The site on this SpoVG family septation protein poses a problem of mixed chemistry. Its strands expose aromatic rings among charged and polar side chains, and beside them runs a loop rich in glycine, alanine and threonine. A binder has to cover the nonpolar patches without stranding polar groups away from water.

Target sequence: MSSLQITDVKVYPFDTTGAGGKIKAFAEVVFNDALLIKGLKVVQGTGGGLFVSFPTQRSREGHFHELVVPLDNSIREMIRKKVIEEYKKLE

Starting design, a 73-residue minibinder: GDEALVEELARELRSKMSPEELERARALGRKIIRAYREEKYSDDGILNLIALEAPAKHAQAFFKFFMKFKAAQ

Structure prediction before any mutation:
Amino acid sequence: MSSLQITDVKVYPFDTTGAGGKIKAFAEVVFNDALLIKGLKVVQGTGGGLFVSFPTQRSREGHFHELVVPLDNSIREMIRKKVIEEYKKLE
Amino acid sequence: GDEALVEELARELRSKMSPEELERARALGRKIIRAYREEKYSDDGILNLIALEAPAKHAQAFFKFFMKFKAAQ
């Protein structure tokens, strides 16, 4: 039984200056050459630190709901670390 | 107009996409317009919509399209 392993990360830099944007890039990760997760974002916080935002969808009532939820903090950290590492190579 | 901007988006992407992908791009451009104008999505809401539905490597083109649409409002 194979564990989840990130086998590819793509990061696409993104300029949101005109929207007051803190989003610096869009990202995608592939697990085990078999599962593609789209809609990840690299976001700069108010202190300048980088975070990874997971894909969400707006409900009819205007609430945002997460579409991808790592149930294990190690998976969340794996995604965050790999995405940010890849983003920094493009700076 | 709206359709002129949608066609400008398609023109920017024409060398990078199949005809079928271009039709999906046009549809997404129209969806962005409806979401912002009719459903009152915030800027962050539109950026999230682009993140979910645009090919990530072309997200900048959709964002540029959105900013042009906003400037014309």

All structures and binding outcomes here are computed, and none has been measured.

At the start, the binder's third and fourth helices cover the target's Phe14 and Phe26, while the loop between those helices meets target Tyr12. Binder Asn48 hydrogen bonds to target Lys41 and Thr56, and binder Gln60 to the backbone of target Asp15. Each step makes one change to the binder and is compared with the running best.

## Step 1: I50M

Binder Ile50, in helix 3, rests against target Phe26. With I50M, the binder is expected to bind much more tightly, and the change is carried forward. Met50 keeps the Phe26 contact, and neighboring Ala51 now reaches target Gly39. An unbranched, flexible side chain may fit the ring better and let the helix settle closer.

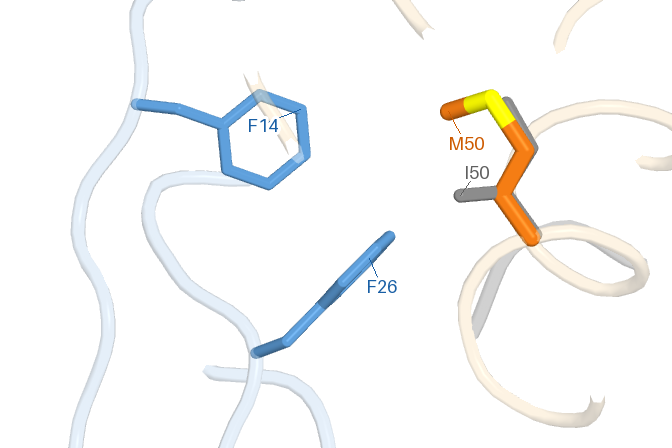
I50M near target Phe14 and Phe26, with the old side chain gray, the new one orange and target residues blue. Only one of the repeated predictions is pictured each time, with dashes for its possible hydrogen bonds; the text goes by what most predictions agree on, which may be fewer bonds.

## Step 2: K40Y

Lys40, in the binder loop before helix 3, has no lasting contact with the target. The K40Y variant is predicted to bind far less strongly than the running best and is dropped. Tyr40 makes a backbone hydrogen bond to target Arg58, so the contacts alone do not explain the decline.

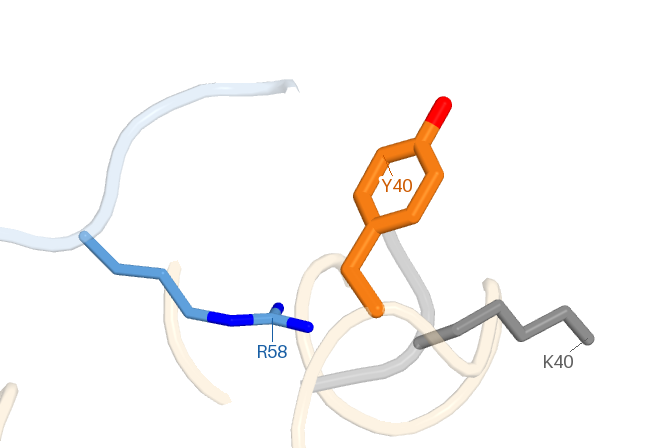
K40Y beside target Arg58.

## Step 3: F63M

Binder Phe63, in helix 4, lies against the target's Phe14, Asp15, Thr16, Gly18 and Ala19. Predicted affinity with F63M shows a large decline, and Phe63 stays. The variant cannot be placed on the target with confidence. Methionine is still nonpolar, which suggests that this loop needs the broad, flat face of a ring.

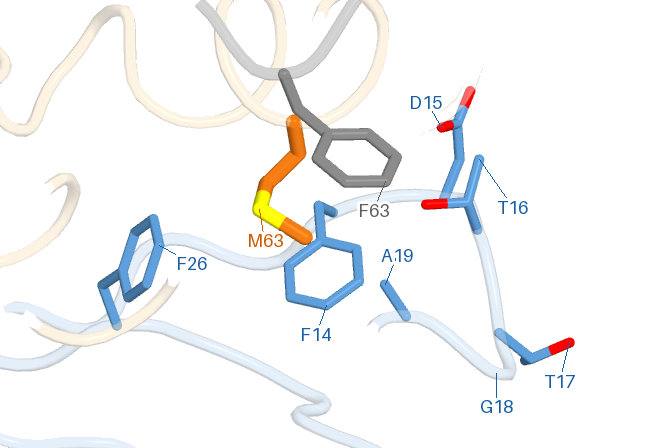
F63M with target Phe14 through Ala19, and Phe26.

## Step 4: A51T

Binder Ala51, in helix 3, touches target Phe26, Gly39 and Lys41. With A51T installed, the design is modelled as a far inferior binder and is set aside. Thr51 keeps those partners, but binder Asp43 loses target Ala19, and binder Phe63 loses target Asp15 and Gly18. A branched side chain in this close space probably shifts the binder away from the target loop.

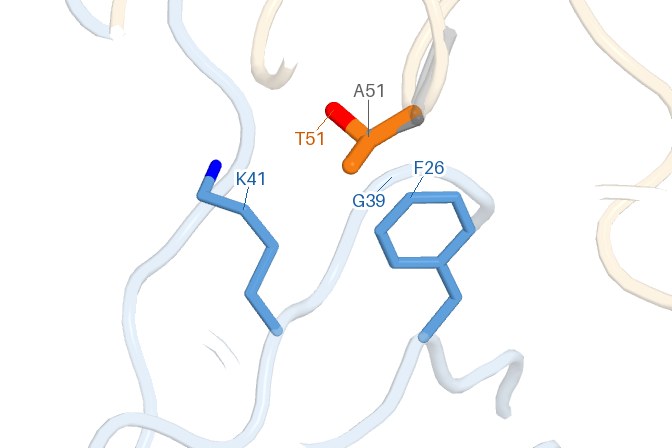
A51T against target Phe26, Gly39 and Lys41.

## Step 5: A56D

Ala56, in the binder loop between helices 3 and 4, contacts target Tyr12 and Glu28. The computed effect of A56D on binding is strongly unfavorable, so alanine remains. No reliable bound arrangement emerges. Aspartate may simply be too large here, and its charge could also repel Glu28.

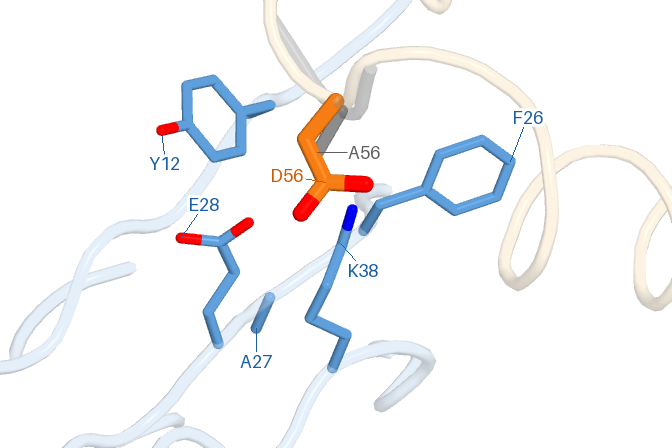
A56D near target Tyr12, Phe26 and Glu28.

## Step 6: I33M

Binder Ile33 sits in helix 2 and makes no consistent target contact. After I33M, predicted binding improves, and the change joins I50M in the running best. Met33 also stays clear of the target, so no direct contact accounts for the gain. It may adjust the binder's own packing behind the interface helices.

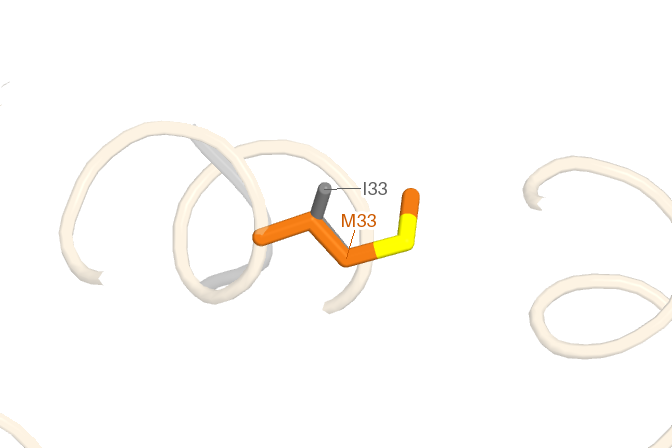
I33M, with no target residue near enough to be drawn.

## Step 7: L47F

Binder Leu47, in helix 3, nestles against target Phe14 and Ile23. With L47F, the binder is expected to bind less tightly, and the change is not kept. Phe47 holds Ile23 but trades Phe14 for target Ala19. Elsewhere the binder gains contacts with target Arg58, Thr56 and Asp15, while its Asp43 loses Ala19 and its Asn48 loses target Phe64. The ring seems to reseat the binder, and the added contacts apparently do not make up for those lost.

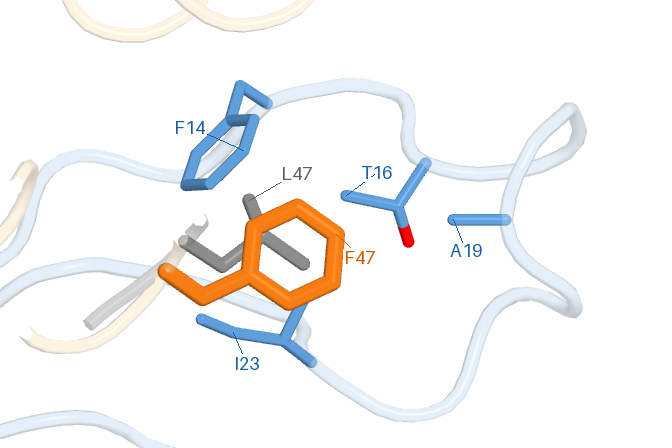
L47F among target Phe14, Thr16, Ala19 and Ile23.

## Step 8: L47V

Here the same leucine, spanning target Phe14 and Ile23, gives way to a smaller residue. The L47V variant is predicted to bind less strongly than the running best, so Leu47 stays. Val47 touches target Ile23 and Phe26 but misses Phe14, and binder Phe63 loses target Gly18. Both replacements give up Phe14, suggesting that leucine has the shape needed to bridge it to Ile23.

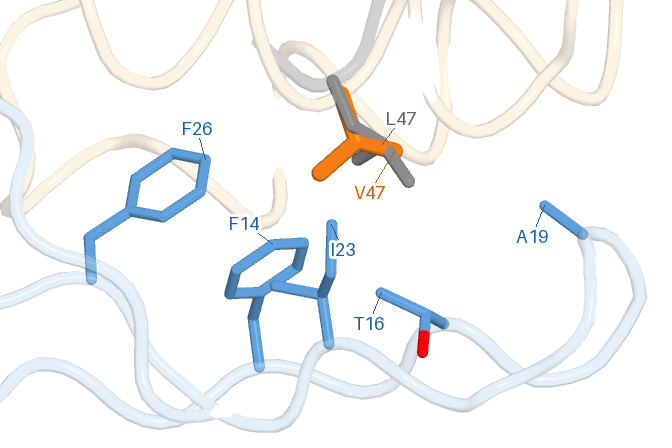
L47V among target Phe14, Ala19, Ile23 and Phe26.

## Step 9: K70P

Binder Lys70, near the end of helix 4, only grazes target Gly18. Modelled affinity falls steeply with K70P, which is discarded. The complex no longer has a well-defined placement. Proline lacks the backbone NH that a helix uses for hydrogen bonding, so distortion of helix 4 is a likelier cause than the loss of so light a contact.

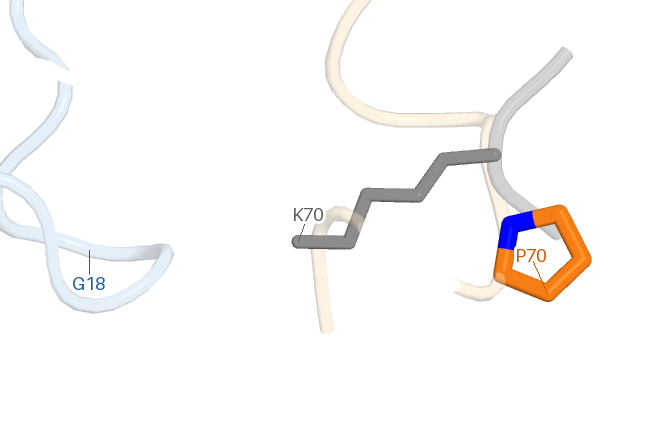
K70P near target Gly18.

## Step 10: M67E

Binder Met67, one turn beyond Phe63 in helix 4, leans on target Gly18. With M67E installed, the design is predicted to be a much poorer binder and goes no further. Glu67 just brushes target Gly18 and Ala19, and binder Asp43 loses its Ala19 contact. Glycine offers only backbone to lie against, which a flexible nonpolar side chain probably covers better than a carboxylate that prefers water.

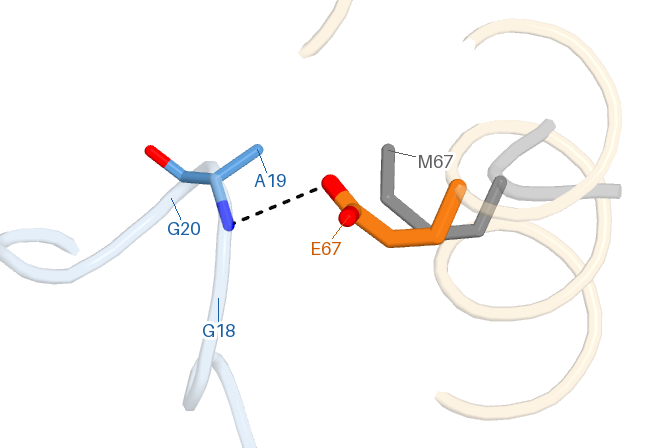
M67E beside target Gly18, Ala19 and Gly20.

## Step 11: F63E

This change returns to binder Phe63, whose ring covers target Phe14 and the loop out to Ala19. The computed effect of F63E is highly unfavorable, and the ring is retained. As with methionine, the binder's position on the target becomes uncertain. Losing the aromatic surface is the likely shared cause, perhaps compounded here by negative charge near target Asp15.

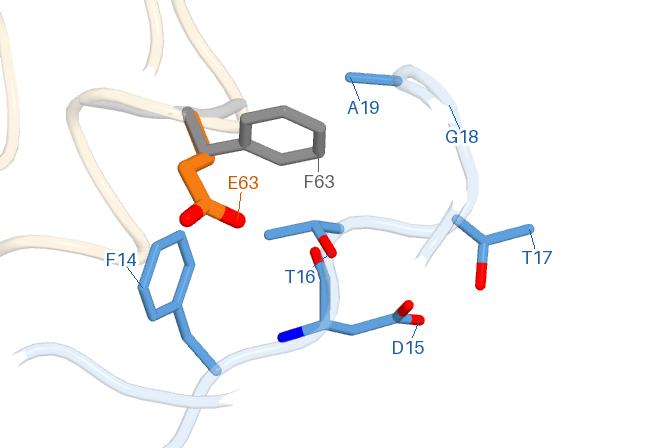
F63E, laid onto the earlier design's pose, with target Phe14 through Ala19.

## Step 12: A56F

In the running best, binder Ala56 touches only target Tyr12. Binding after A56F is predicted to be greatly reduced, and the change is rejected. No dependable model of the complex results. A phenyl ring could in principle stack on tyrosine, but a nonpolar and a charged replacement now fare alike, which points to a lack of room.

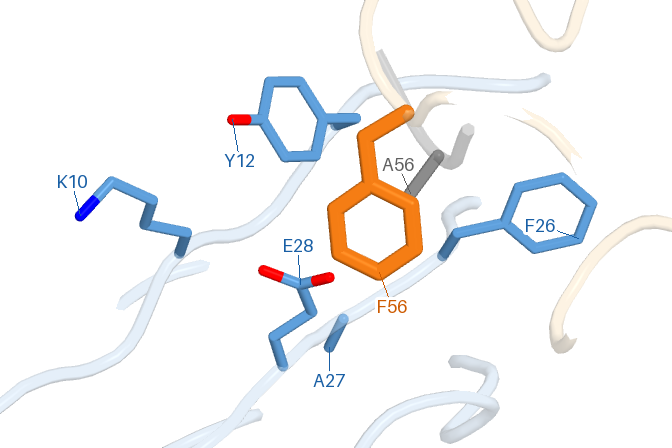
A56F near target Lys10, Tyr12, Phe26 and Glu28.

## Step 13: Y41A

Tyr41, in the binder loop before helix 3, lies against target Arg58. With Y41A, the binder is expected to bind much less tightly, so tyrosine stays. Ala41 has no sustained target contact, and binder Asn48 loses target Phe64. Aromatic rings pair well with arginine's flat, positively charged end, and this pairing probably steadies that edge of the interface.

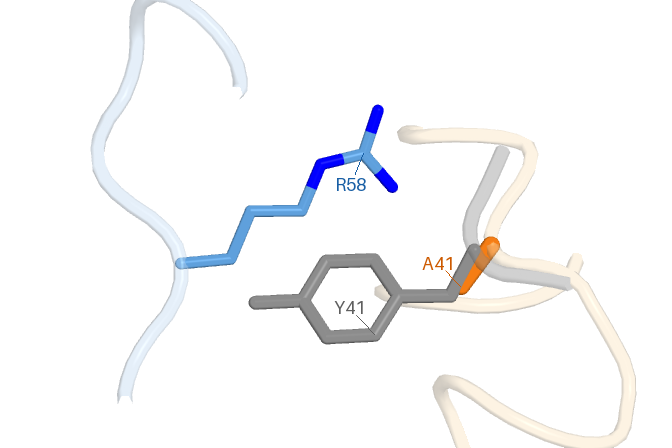
Y41A beside target Arg58.

## Step 14: M67Y

Binder Met67, resting on target Gly18, now becomes aromatic. The M67Y variant is predicted to bind far less strongly than the running best and is not adopted. Tyr67 contacts target Ala19 instead. The binder gains contacts with target Arg58, Thr56 and Asp15, but its Asp43, Leu47 and Asn48 lose target Ala19, Phe14 and Phe64, respectively. Like glutamate, tyrosine seems unable to sit snugly on Gly18, and its bulk may displace the binder.

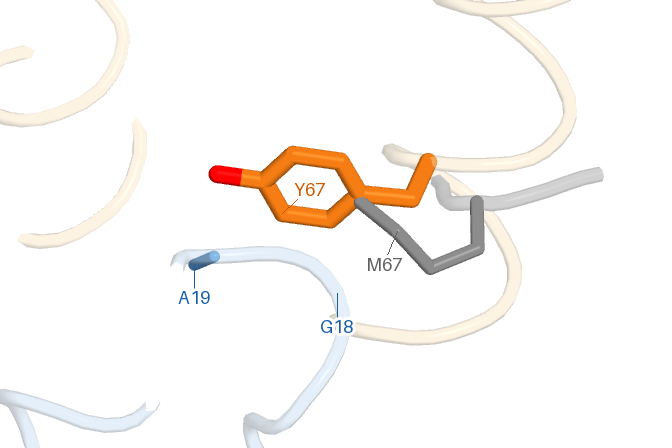
M67Y beside target Gly18 and Ala19.

## Step 15: K57H

Binder Lys57, in the loop before helix 4, contacts target Tyr12. Predicted affinity with K57H is about level with the running best, which keeps its lysine. His57 also meets Tyr12. Either lysine's carbon chain or histidine's ring can plausibly lie on the tyrosine, so this position appears more tolerant than adjacent Ala56.

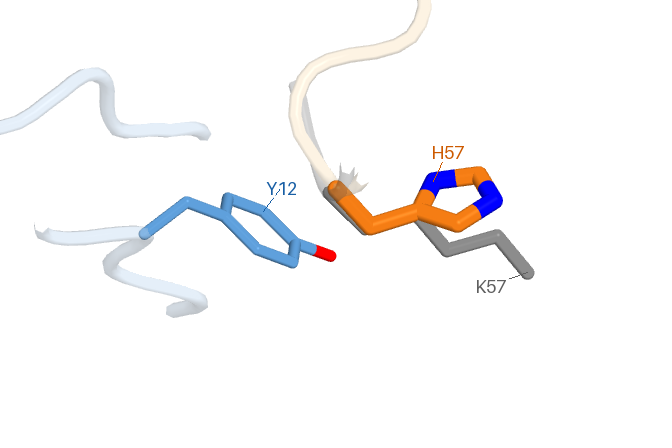
K57H against target Tyr12.

## Step 16: A59S

Binder Ala59, in helix 4, fits against both target Phe14 and Phe26. With A59S installed, the design is modelled as a far weaker binder, and alanine is kept. Ser59 retains Phe26 but loses Phe14. The size difference is small, so the likely cost is placing a hydroxyl against two rings that offer no good hydrogen bond partner.

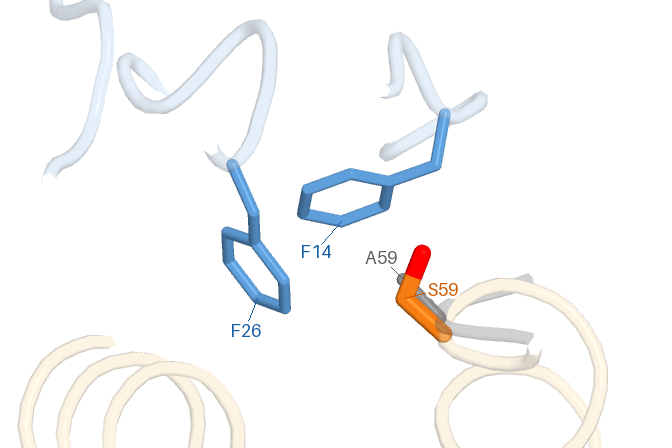
A59S beside target Phe14 and Phe26.

## Step 17: M67D

A short acidic residue replaces binder Met67 where it meets target Gly18. The computed effect of M67D on binding is strongly unfavorable, and Met67 remains. Asp67 only skims Gly18. Binder Gln60 adds a contact with target Asp15, but the binder's Asp43, Leu47 and Asn48 lose target Ala19, Phe14 and Phe64. All three replacements weaken the Gly18 contact and separate Asp43 from Ala19, so methionine probably helps hold this loop against the binder.

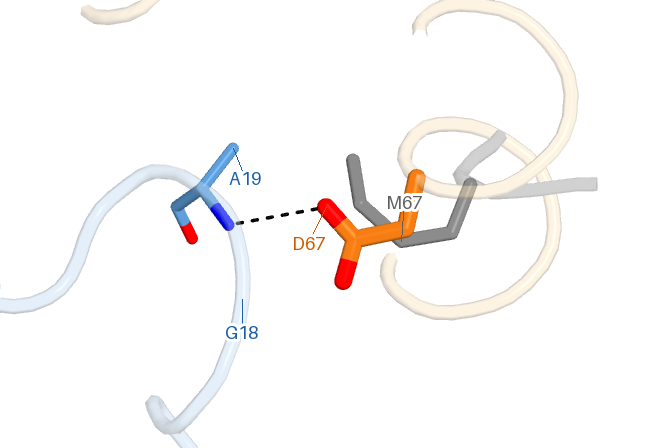
M67D beside target Gly18 and Ala19.

## The resulting design

The overall best carries I50M+I33M. It is predicted to bind far better than the starting design, and its interface is modelled with confidence.

Final sequence: GDEALVEELARELRSKMSPEELERARALGRKIMRAYREEKYSDDGILNLMALEAPAKHAQAFFKFFMKFKAAQ

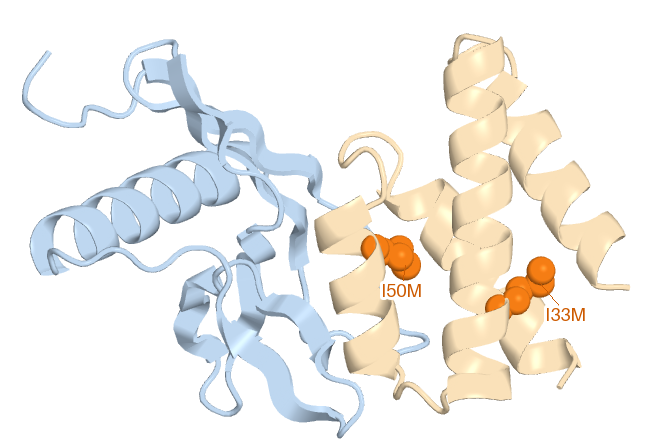
The whole final complex, with the target pale blue, the binder pale orange and the side chains changed from the start as orange spheres.

## What this target wants

The predictions favor closely fitted nonpolar side chains over the target's Phe14 and Phe26. On the binder, that means methionine at 50 against Phe26, leucine at 47 bridging Phe14 and Ile23, and alanine at 51 and 59, where even threonine and serine, respectively, are costly. Along the target loop from Phe14 to Ala19, they favor phenylalanine at binder position 63 and methionine at 67.

At the edges, the models prefer binder Tyr41 against target Arg58 and a small residue at 56 against target Tyr12, while 57 accepts lysine or histidine. The hydrogen bonds from binder Asn48 and Gln60 persist in the final design, though no change tests them directly. Away from the interface, Met33 is favored and Tyr40 is disfavored, for reasons the contacts leave open.

The predictions argue against acidic residues at binder positions 56, 63 and 67, large rings at 47, 56 and 67, and proline at 70. Throughout, they favor preserving the close fit to the target's rings and loop over collecting new contacts at its expense.